Target, a TRAM domain-containing protein from Natrialba (possibly one domain of it): MTAIRDELAIAVGVGDRFCVEVAQCEGTLVATHPREGSPLDIAVVEGIDQLEGVPATPVEVEIEPRIVEDYVVGRLVAVDCSTPDLP

Starting design, a 70-residue minibinder: SSSDEELDEIAEQLYEIVSRKGDELKAKVKKAMEAQEQQSASSEALKRLLKKLKIFARFLQKLRKYFFHD

Folding the sequences together gives this model.
Amino acid sequence: MTAIRDELAIAVGVGDRFCVEVAQCEGTLVATHPREGSPLDIAVVEGIDQLEGVPATPVEVEIEPRIVEDYVVGRLVAVDCSTPDLP
Amino acid sequence: SSSDEELDEIAEQLYEIVSRKGDELKAKVKKAMEAQEQQSASSEALKRLLKKLKIFARFLQKLRKYFFHD
Repeated sequence: MTAIRDELAIAVGVGDRFCVEVAQCEGTLVATHPREGSPLDIAVVEGIDQLEGVPATPVEVEIEPRIVEDYVVGRLVAVDCSTPDLP
Repeated sequence: SSSDEELDEIAEQLYEIVSRKGDELKAKVKKAMEAQEQQSASSEALKRLLKKLKIFARFLQKLRKYFFHD
């Protein structure tokens, strides 16, 4: 059970950081989850107070252990991606 | 994580969401297969849907093991 719980968290990427392109969907910044195994996309709803609009370039987001409205919650950690390569 | 309760809540939410979105995806695959039989859609669209359905099915199988010990 614990191992399966860990697999679920890993597949969704809880605690991991990703470089993602965001778009506005009904007032919310959303991003396609870059990890193919994840069933959920990302809602970037934390750490966004300093944004003046929809970022035009990919941003760095950390996945939180929380889900809202069929999205996993992401926290904005940087407006510039420092690691554009994905495995 | 510092909280097993957070991960358990995530797992419960994932089970509901993946079950519902999985059913929606099955319906989309059915429509795409019907459209391909009528030569009105590309095989690439169907391939993408089938790949996504496989991902959801594998994830749902893991969730069922987590909750029901199958």

The site comprised a helical stretch of the target from I4 to V12, a loop from E36 to L40, and a strand-and-loop segment from E64 to V72. It mixed nonpolar side chains, including L8, P39 and I67, with charged ones such as R5, E7, E36 and D70. The binder laid two helices across it. Helix 1 ran from target R5 past I67 to D70, and helix 2 ran back from target E36 toward I4.

All structures and outcomes here were computed rather than measured, with each effect judged by comparing predicted interfaces. At each step, a script placed mutations in the best design so far, called the template.

## Step 1: L63->K

The change was L63->K, and the binder's predicted hold on the target was looser. In helix 2, L63 had rested against target L8, whereas the lysine variant could not be placed with confidence. A charge was probably unwelcome against that nonpolar side chain. The starting design remained the template.

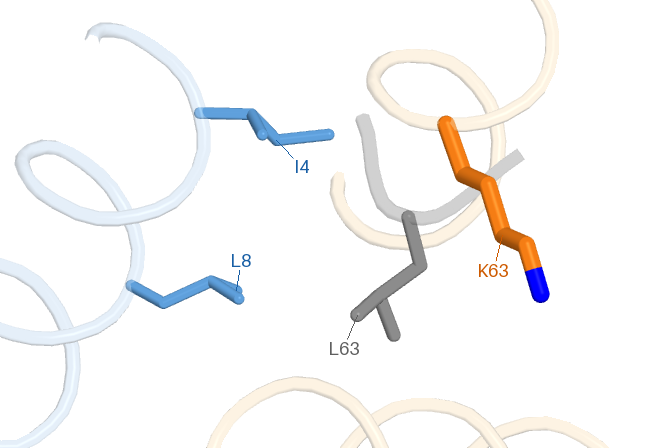
L63->K beside target I4 and L8, with the old side chain gray, the new one orange and target residues blue. Only one of the repeated predictions is pictured each time, with dashes for its possible hydrogen bonds; only those that persist from model to model count as bonds in the text.

## Step 2: Q13->F + I17->N

Q13->F + I17->N weakened predicted binding and was discarded. Both original helix 1 residues had touched target I67, with I17 also reaching target D70. The variant had no reliable pose. Making position 17 polar may have spoiled a hydrophobic contact, though the ring at 13 could also have contributed.

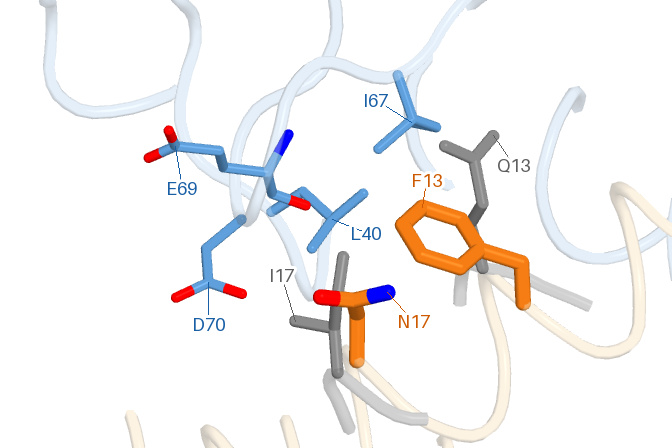
Q13->F + I17->N with target L40, I67, E69 and D70.

## Step 3: K62->L

Placed in the template, K62->L seemed favorable to modelled binding and was kept. This helix 2 position exchanged a salt bridge with target E7 for packing against the same residue. Elsewhere, binder L7 gained target L8 and A9, while target V12 lost binder L14 and gained binder F59. The added packing apparently outweighed the lost charge pair.

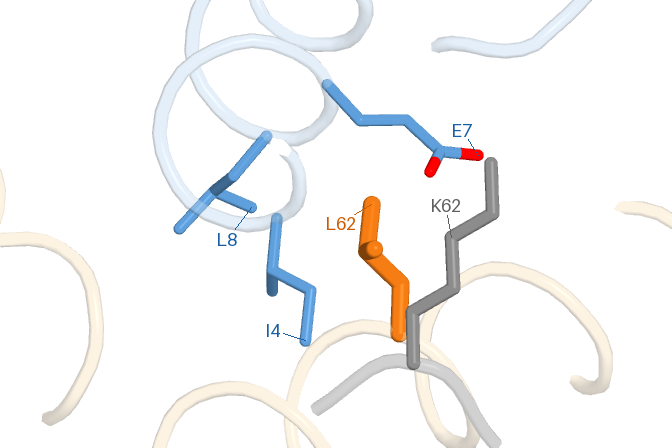
K62->L with target I4, E7 and L8.

## Step 4: Y66->I + H69->W

With Y66->I + H69->W in place, the binder was predicted to underperform the template, which stayed. In helix 2, Y66 had hydrogen-bonded to target R5 and lain against R5 and L8; isoleucine met I4 and L8 but could not supply that bond. In the tail, W69 settled against target M1, which histidine had only grazed. Binder L7 and L63 both lost target L8, so the losses along the target helix plausibly outweighed the gains.

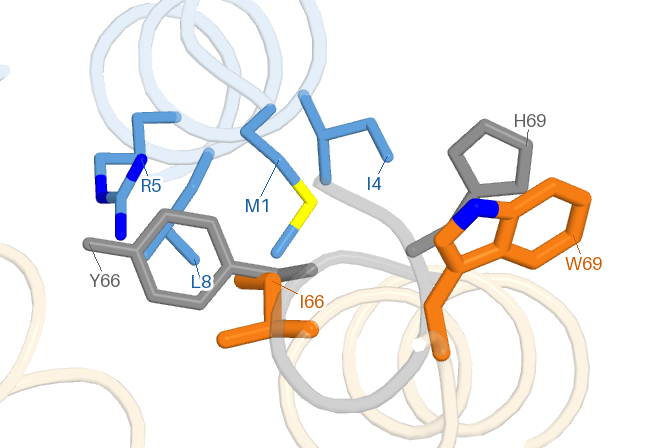
Y66->I + H69->W with target M1, I4, R5 and L8.

## Step 5: A11->F + Q13->T

As a result of A11->F + Q13->T, predicted affinity was gained, and both helix 1 mutations entered the template. A11 had lacked a steady partner, but phenylalanine reached target L8 and A9. Binder L7 left those residues for target V14. T13 sat against target I67, which glutamine had only brushed. Either mutation could have helped by covering more nonpolar surface.

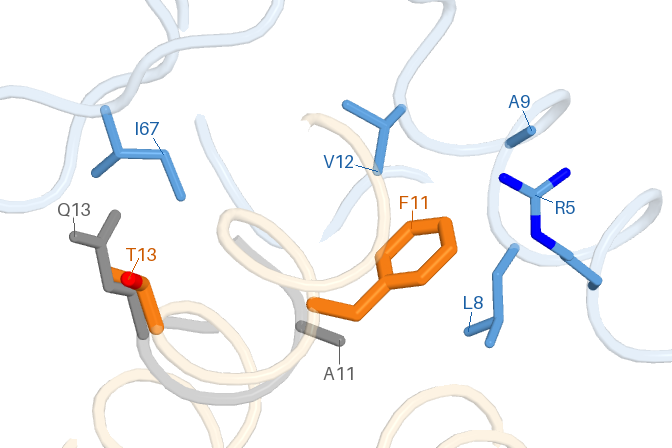
A11->F + Q13->T with target R5, L8, A9, V12 and I67.

## Step 6: D70->Q

Against the template, the D70->Q variant tied on predicted affinity and was not kept. The binder's last residue went from a marginal contact with target M1 to no lasting contact, suggesting that its charge mattered little.

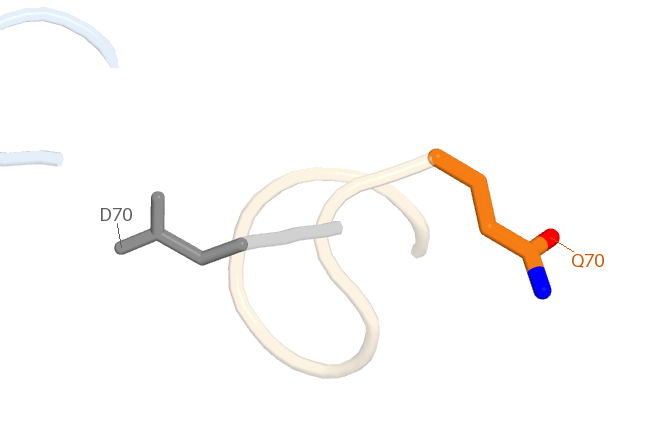
D70->Q, with the old binder laid onto the new pose and no target residue near enough to draw.

## Step 7: E6->M + I10->H

The change was E6->M + I10->H, and the predicted hold was far looser, so the template stood. In helix 1, E6 had touched target P65, and I10 had lain across target P65, R66 and I67. No dependable pose emerged for the variant. Histidine may have been too polar for that patch, but its effect could not be separated from the methionine's.

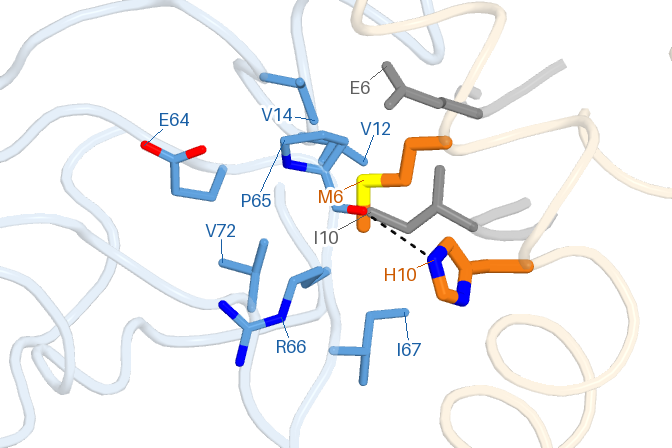
E6->M + I10->H with target V12, V14, P65, R66, I67 and V72.

## Step 8: K52->R + I55->V

K52->R + I55->V strengthened predicted binding and was carried forward. In helix 2, K52 had made no steady contact, whereas arginine hydrogen-bonded to the backbone of target S38 and P39 and leaned on P39. Valine preserved isoleucine's contacts with target E36 and G37. Arginine's several donors suit exposed backbone carbonyls, making it the likelier contributor, although neither mutation was tested alone.

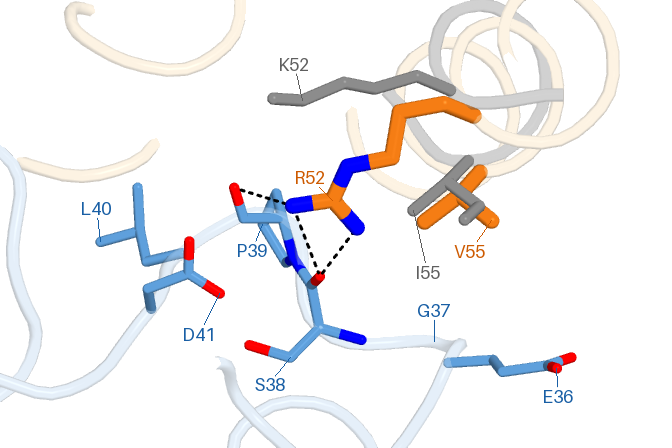
K52->R + I55->V with target residues E36 through D41.

## Step 9: K51->G + L62->F

Placed in the template, K51->G + L62->F seemed highly unfavorable to modelled binding and was dropped. Glycine removed a salt bridge to target E36 and may have destabilized helix 2. At 62, phenylalanine retained target E7 and L8 but lost I4, which leucine had by then reached. Binder R58 also lost its salt bridge to target E7, so this helix gave up charge pairing with both the target's loop and its helix.

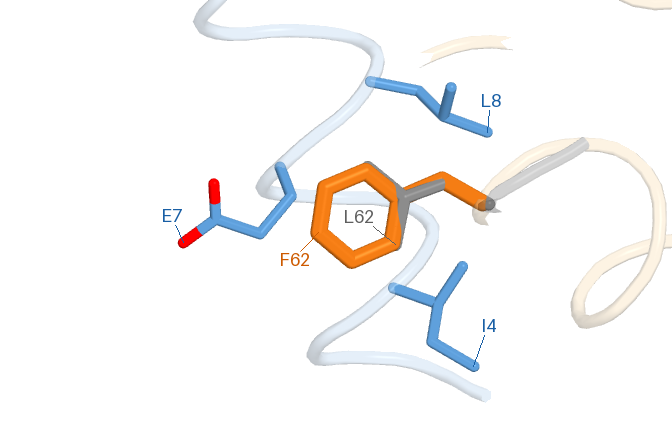
L62->F with target I4, E7 and L8.

## Step 10: T13->V + L63->F

With T13->V + L63->F in place, the binder was predicted to fall far short of the template and was set aside. Position 13 still touched target I67, and position 63 still touched target L8. The contacts did not explain so large a loss.

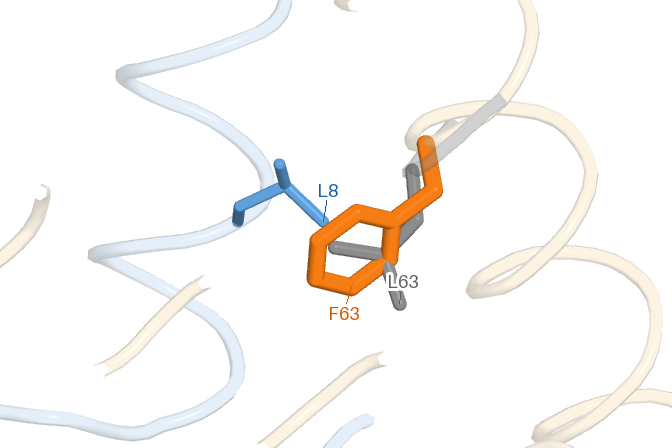
L63->F with target L8.

## Step 11: I10->R + K21->P

As a result of I10->R + K21->P, much predicted affinity was lost, and the template stayed. I10 had covered target P65, R66 and I67, while K21 had skimmed target L40 and D70. The variant's placement was uncertain. A charge on a largely nonpolar patch could have been responsible, as could proline, which lacks the backbone NH that helical hydrogen bonding needs.

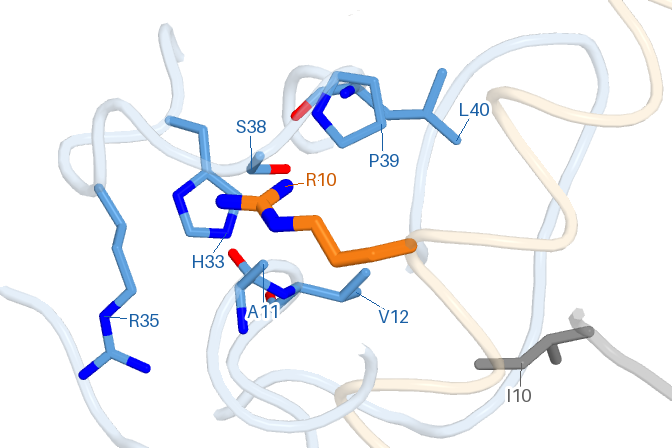
I10->R, with the variant laid onto the earlier design's pose, near target A11, V12, H33, R35, S38, P39 and L40.

## Step 12: E6->R + R20->Y

Against the template, the E6->R + R20->Y variant lost heavily on predicted affinity and was discarded. E6 had contacted target P65, and R20, further along helix 1, had formed a salt bridge with target D70. No trustworthy pose was found. Tyrosine could not replace that charge pair, and arginine at 6 may have repelled target R66.

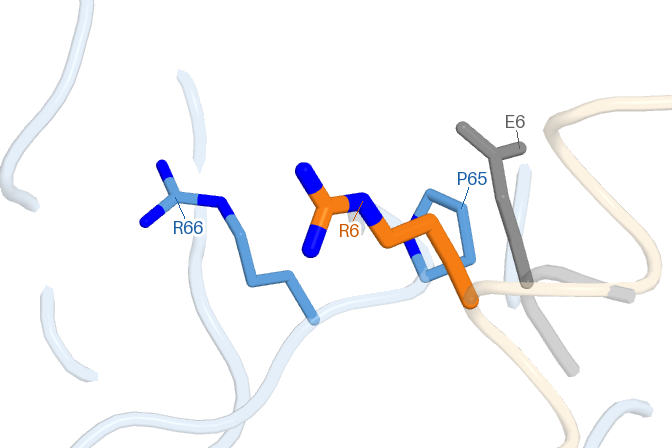
E6->R with target P65 and R66.

## Step 13: D8->P + F11->N

The change was D8->P + F11->N, and the predicted hold was much looser, so neither mutation was kept. D8 had paired with target R5, and F11 had covered target L8 and A9. The new complex could not be modelled confidently. Proline may have distorted helix 1, while the small, polar asparagine was probably a poor substitute for the ring.

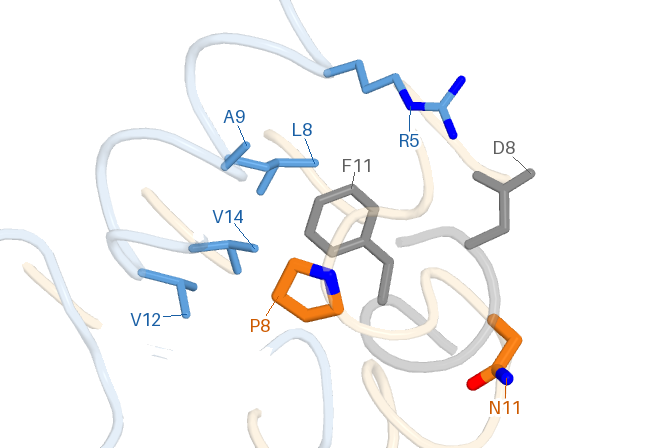
D8->P + F11->N, with the variant laid onto the earlier design's pose, near target R5, L8, A9, V12 and V14.

## Step 14: S2->P + I10->F

S2->P + I10->F strengthened predicted binding and joined the template. F10 kept target P65, R66 and I67 and added V12, V14 and V72. In the binder's opening loop, P2 met target P65, where serine had had no steady partner. Binder K21 gained target L40, while binder E6 and L7 lost target P65 and V14, respectively. The ring plausibly filled a hydrophobic hollow more completely, though proline may have shared the credit.

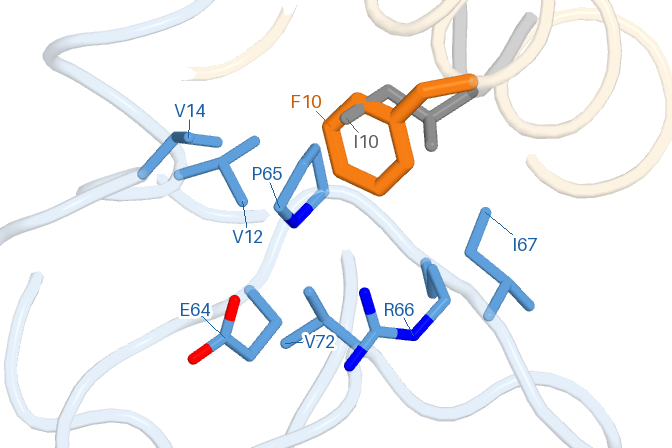
I10->F with target V12, V14, P65, R66, I67 and V72.

## Step 15: Q61->P

Placed in the template, Q61->P seemed strongly unfavorable to modelled binding and was rejected. Neither residue made steady contact with the target, yet binder V55 lost target E36. Proline probably disturbed helix 2, illustrating how a position outside the interface can support those within it.

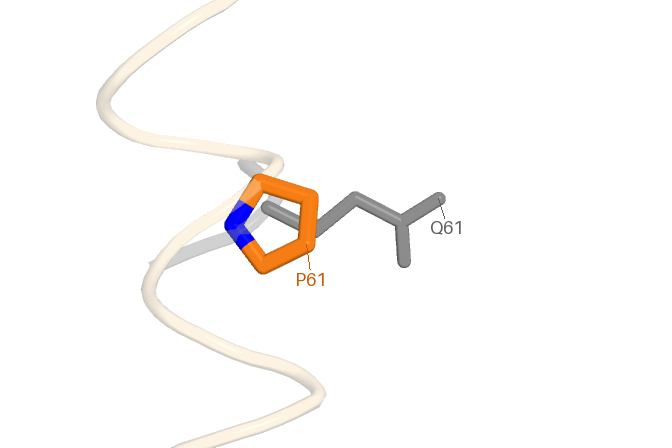
Q61->P, with no target residue near enough to draw.

## Step 16: L14->M + Y66->A

With L14->M + Y66->A in place, the binder was predicted to underperform the template, which stayed. In helix 1, M14 retained target L40 and I67 and added V12, and binder V18 gained target L40. However, Y66 had covered target I4, R5 and L8, whereas alanine only grazed M1, I4 and L8. Binder D4 and L7 also lost target R5, including D4's salt bridge. Removing the tyrosine looked the likelier cause.

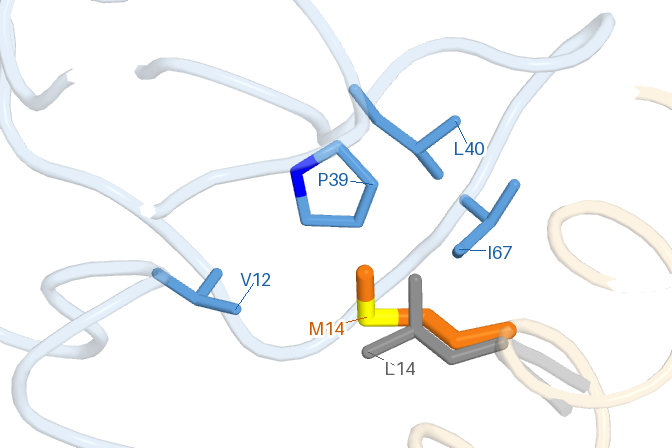
L14->M with target V12, P39, L40 and I67.

## Step 17: P2->F + D8->Y

As a result of P2->F + D8->Y, predicted affinity was neither gained nor lost, and the template was unchanged. F2 kept target P65 and added V14 and G15, while Y8 gave up aspartate's by then faint contact with target R5. Binder E6 regained target P65, and binder D4 stopped packing against target R5. These changes may have cancelled out or simply mattered little.

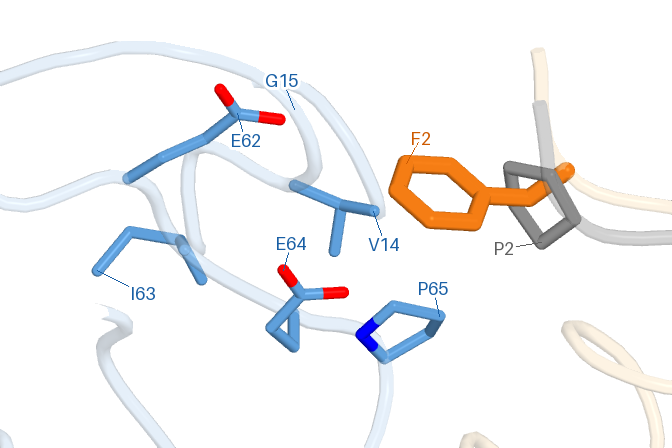
P2->F with target V14, G15 and E62 through P65.

## Step 18: D8->N + L14->M

Against the template, the D8->N + L14->M variant won on predicted affinity and replaced it. Asparagine, like aspartate, only brushed target R5. Methionine again added target V12 to leucine's contacts with L40 and I67, perhaps through its longer, flexible chain. This pointed further to Y66->A as the problem in step 16, although L14->M was never tested alone.

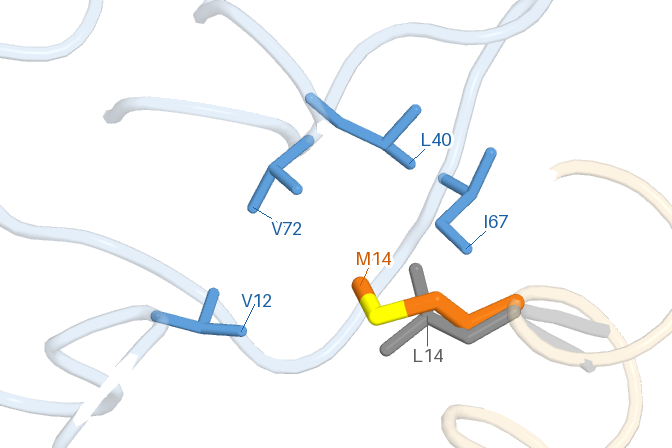
L14->M with target V12, L40, I67 and V72.

## Step 19: R20->K + F59->M

The change was R20->K + F59->M, and the predicted hold was looser, so the template stood. Lysine kept the positive charge but lost the salt bridge to target D70, possibly for lack of reach. In helix 2, M59 retained target L8 and P39 but lost the ring's contacts with A11 and V12. Binder F11 lost target R5 and A9, and binder I17 lost target L40. New contacts from binder V55 to target P39 and binder K65 to target I4 apparently did not compensate.

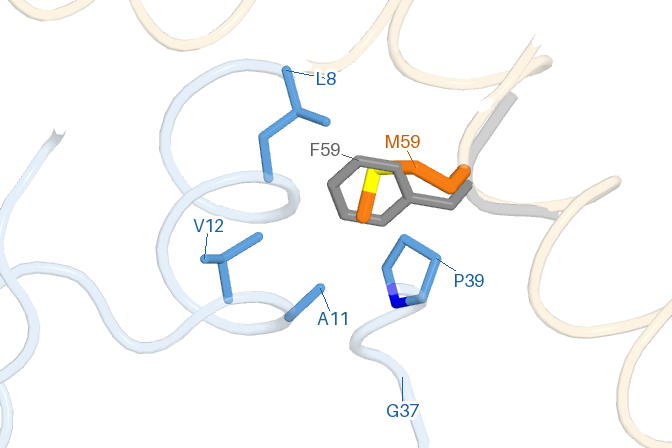
F59->M with target L8, A11, V12, G37 and P39.

## The final design

The best design came from step 18 and was predicted to bind far better than the start. It carried S2->P + D8->N + I10->F + A11->F + Q13->T + L14->M + K52->R + I55->V + K62->L.

Final sequence: SPSDEELNEFFETMYEIVSRKGDELKAKVKKAMEAQEQQSASSEALKRLLKRLKVFARFLQLLRKYFFHD

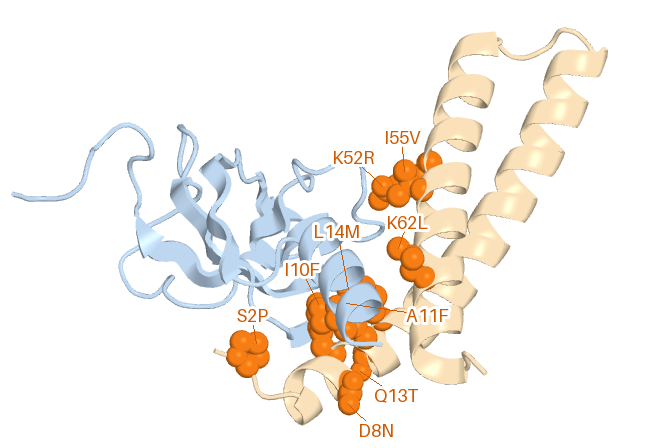
The final complex, with the target pale blue, the binder pale orange and side chains that differ from the start as orange spheres.

The predictions favored a broad hydrophobic face spread over both binder helices. On helix 1, that meant an aromatic ring at 10 between target V12, V14, I67 and V72, another at 11 against target L8 and A9, and nonpolar chains at 14 and 17 over target L40 and I67. On helix 2, it meant rings at 59 and 66 and leucines at 62 and 63, all gathered around target L8.

Around that core, the favored designs had arginine at 52 for the backbone of target S38 and P39, and salt bridges from binder D4, R20, K51 and R58 to target R5, D70, E36 and E7, respectively. Changes at the binder's very end counted for little.

The predictions argued against proline within either helix and lysine at 62 or 63. With less certainty, because the mutations came in pairs, they also disfavored polar residues at binder positions 10, 11 and 17, rings at 62 and 63, smaller side chains at 59 and 66, and giving up the salt bridges at 20 and 51.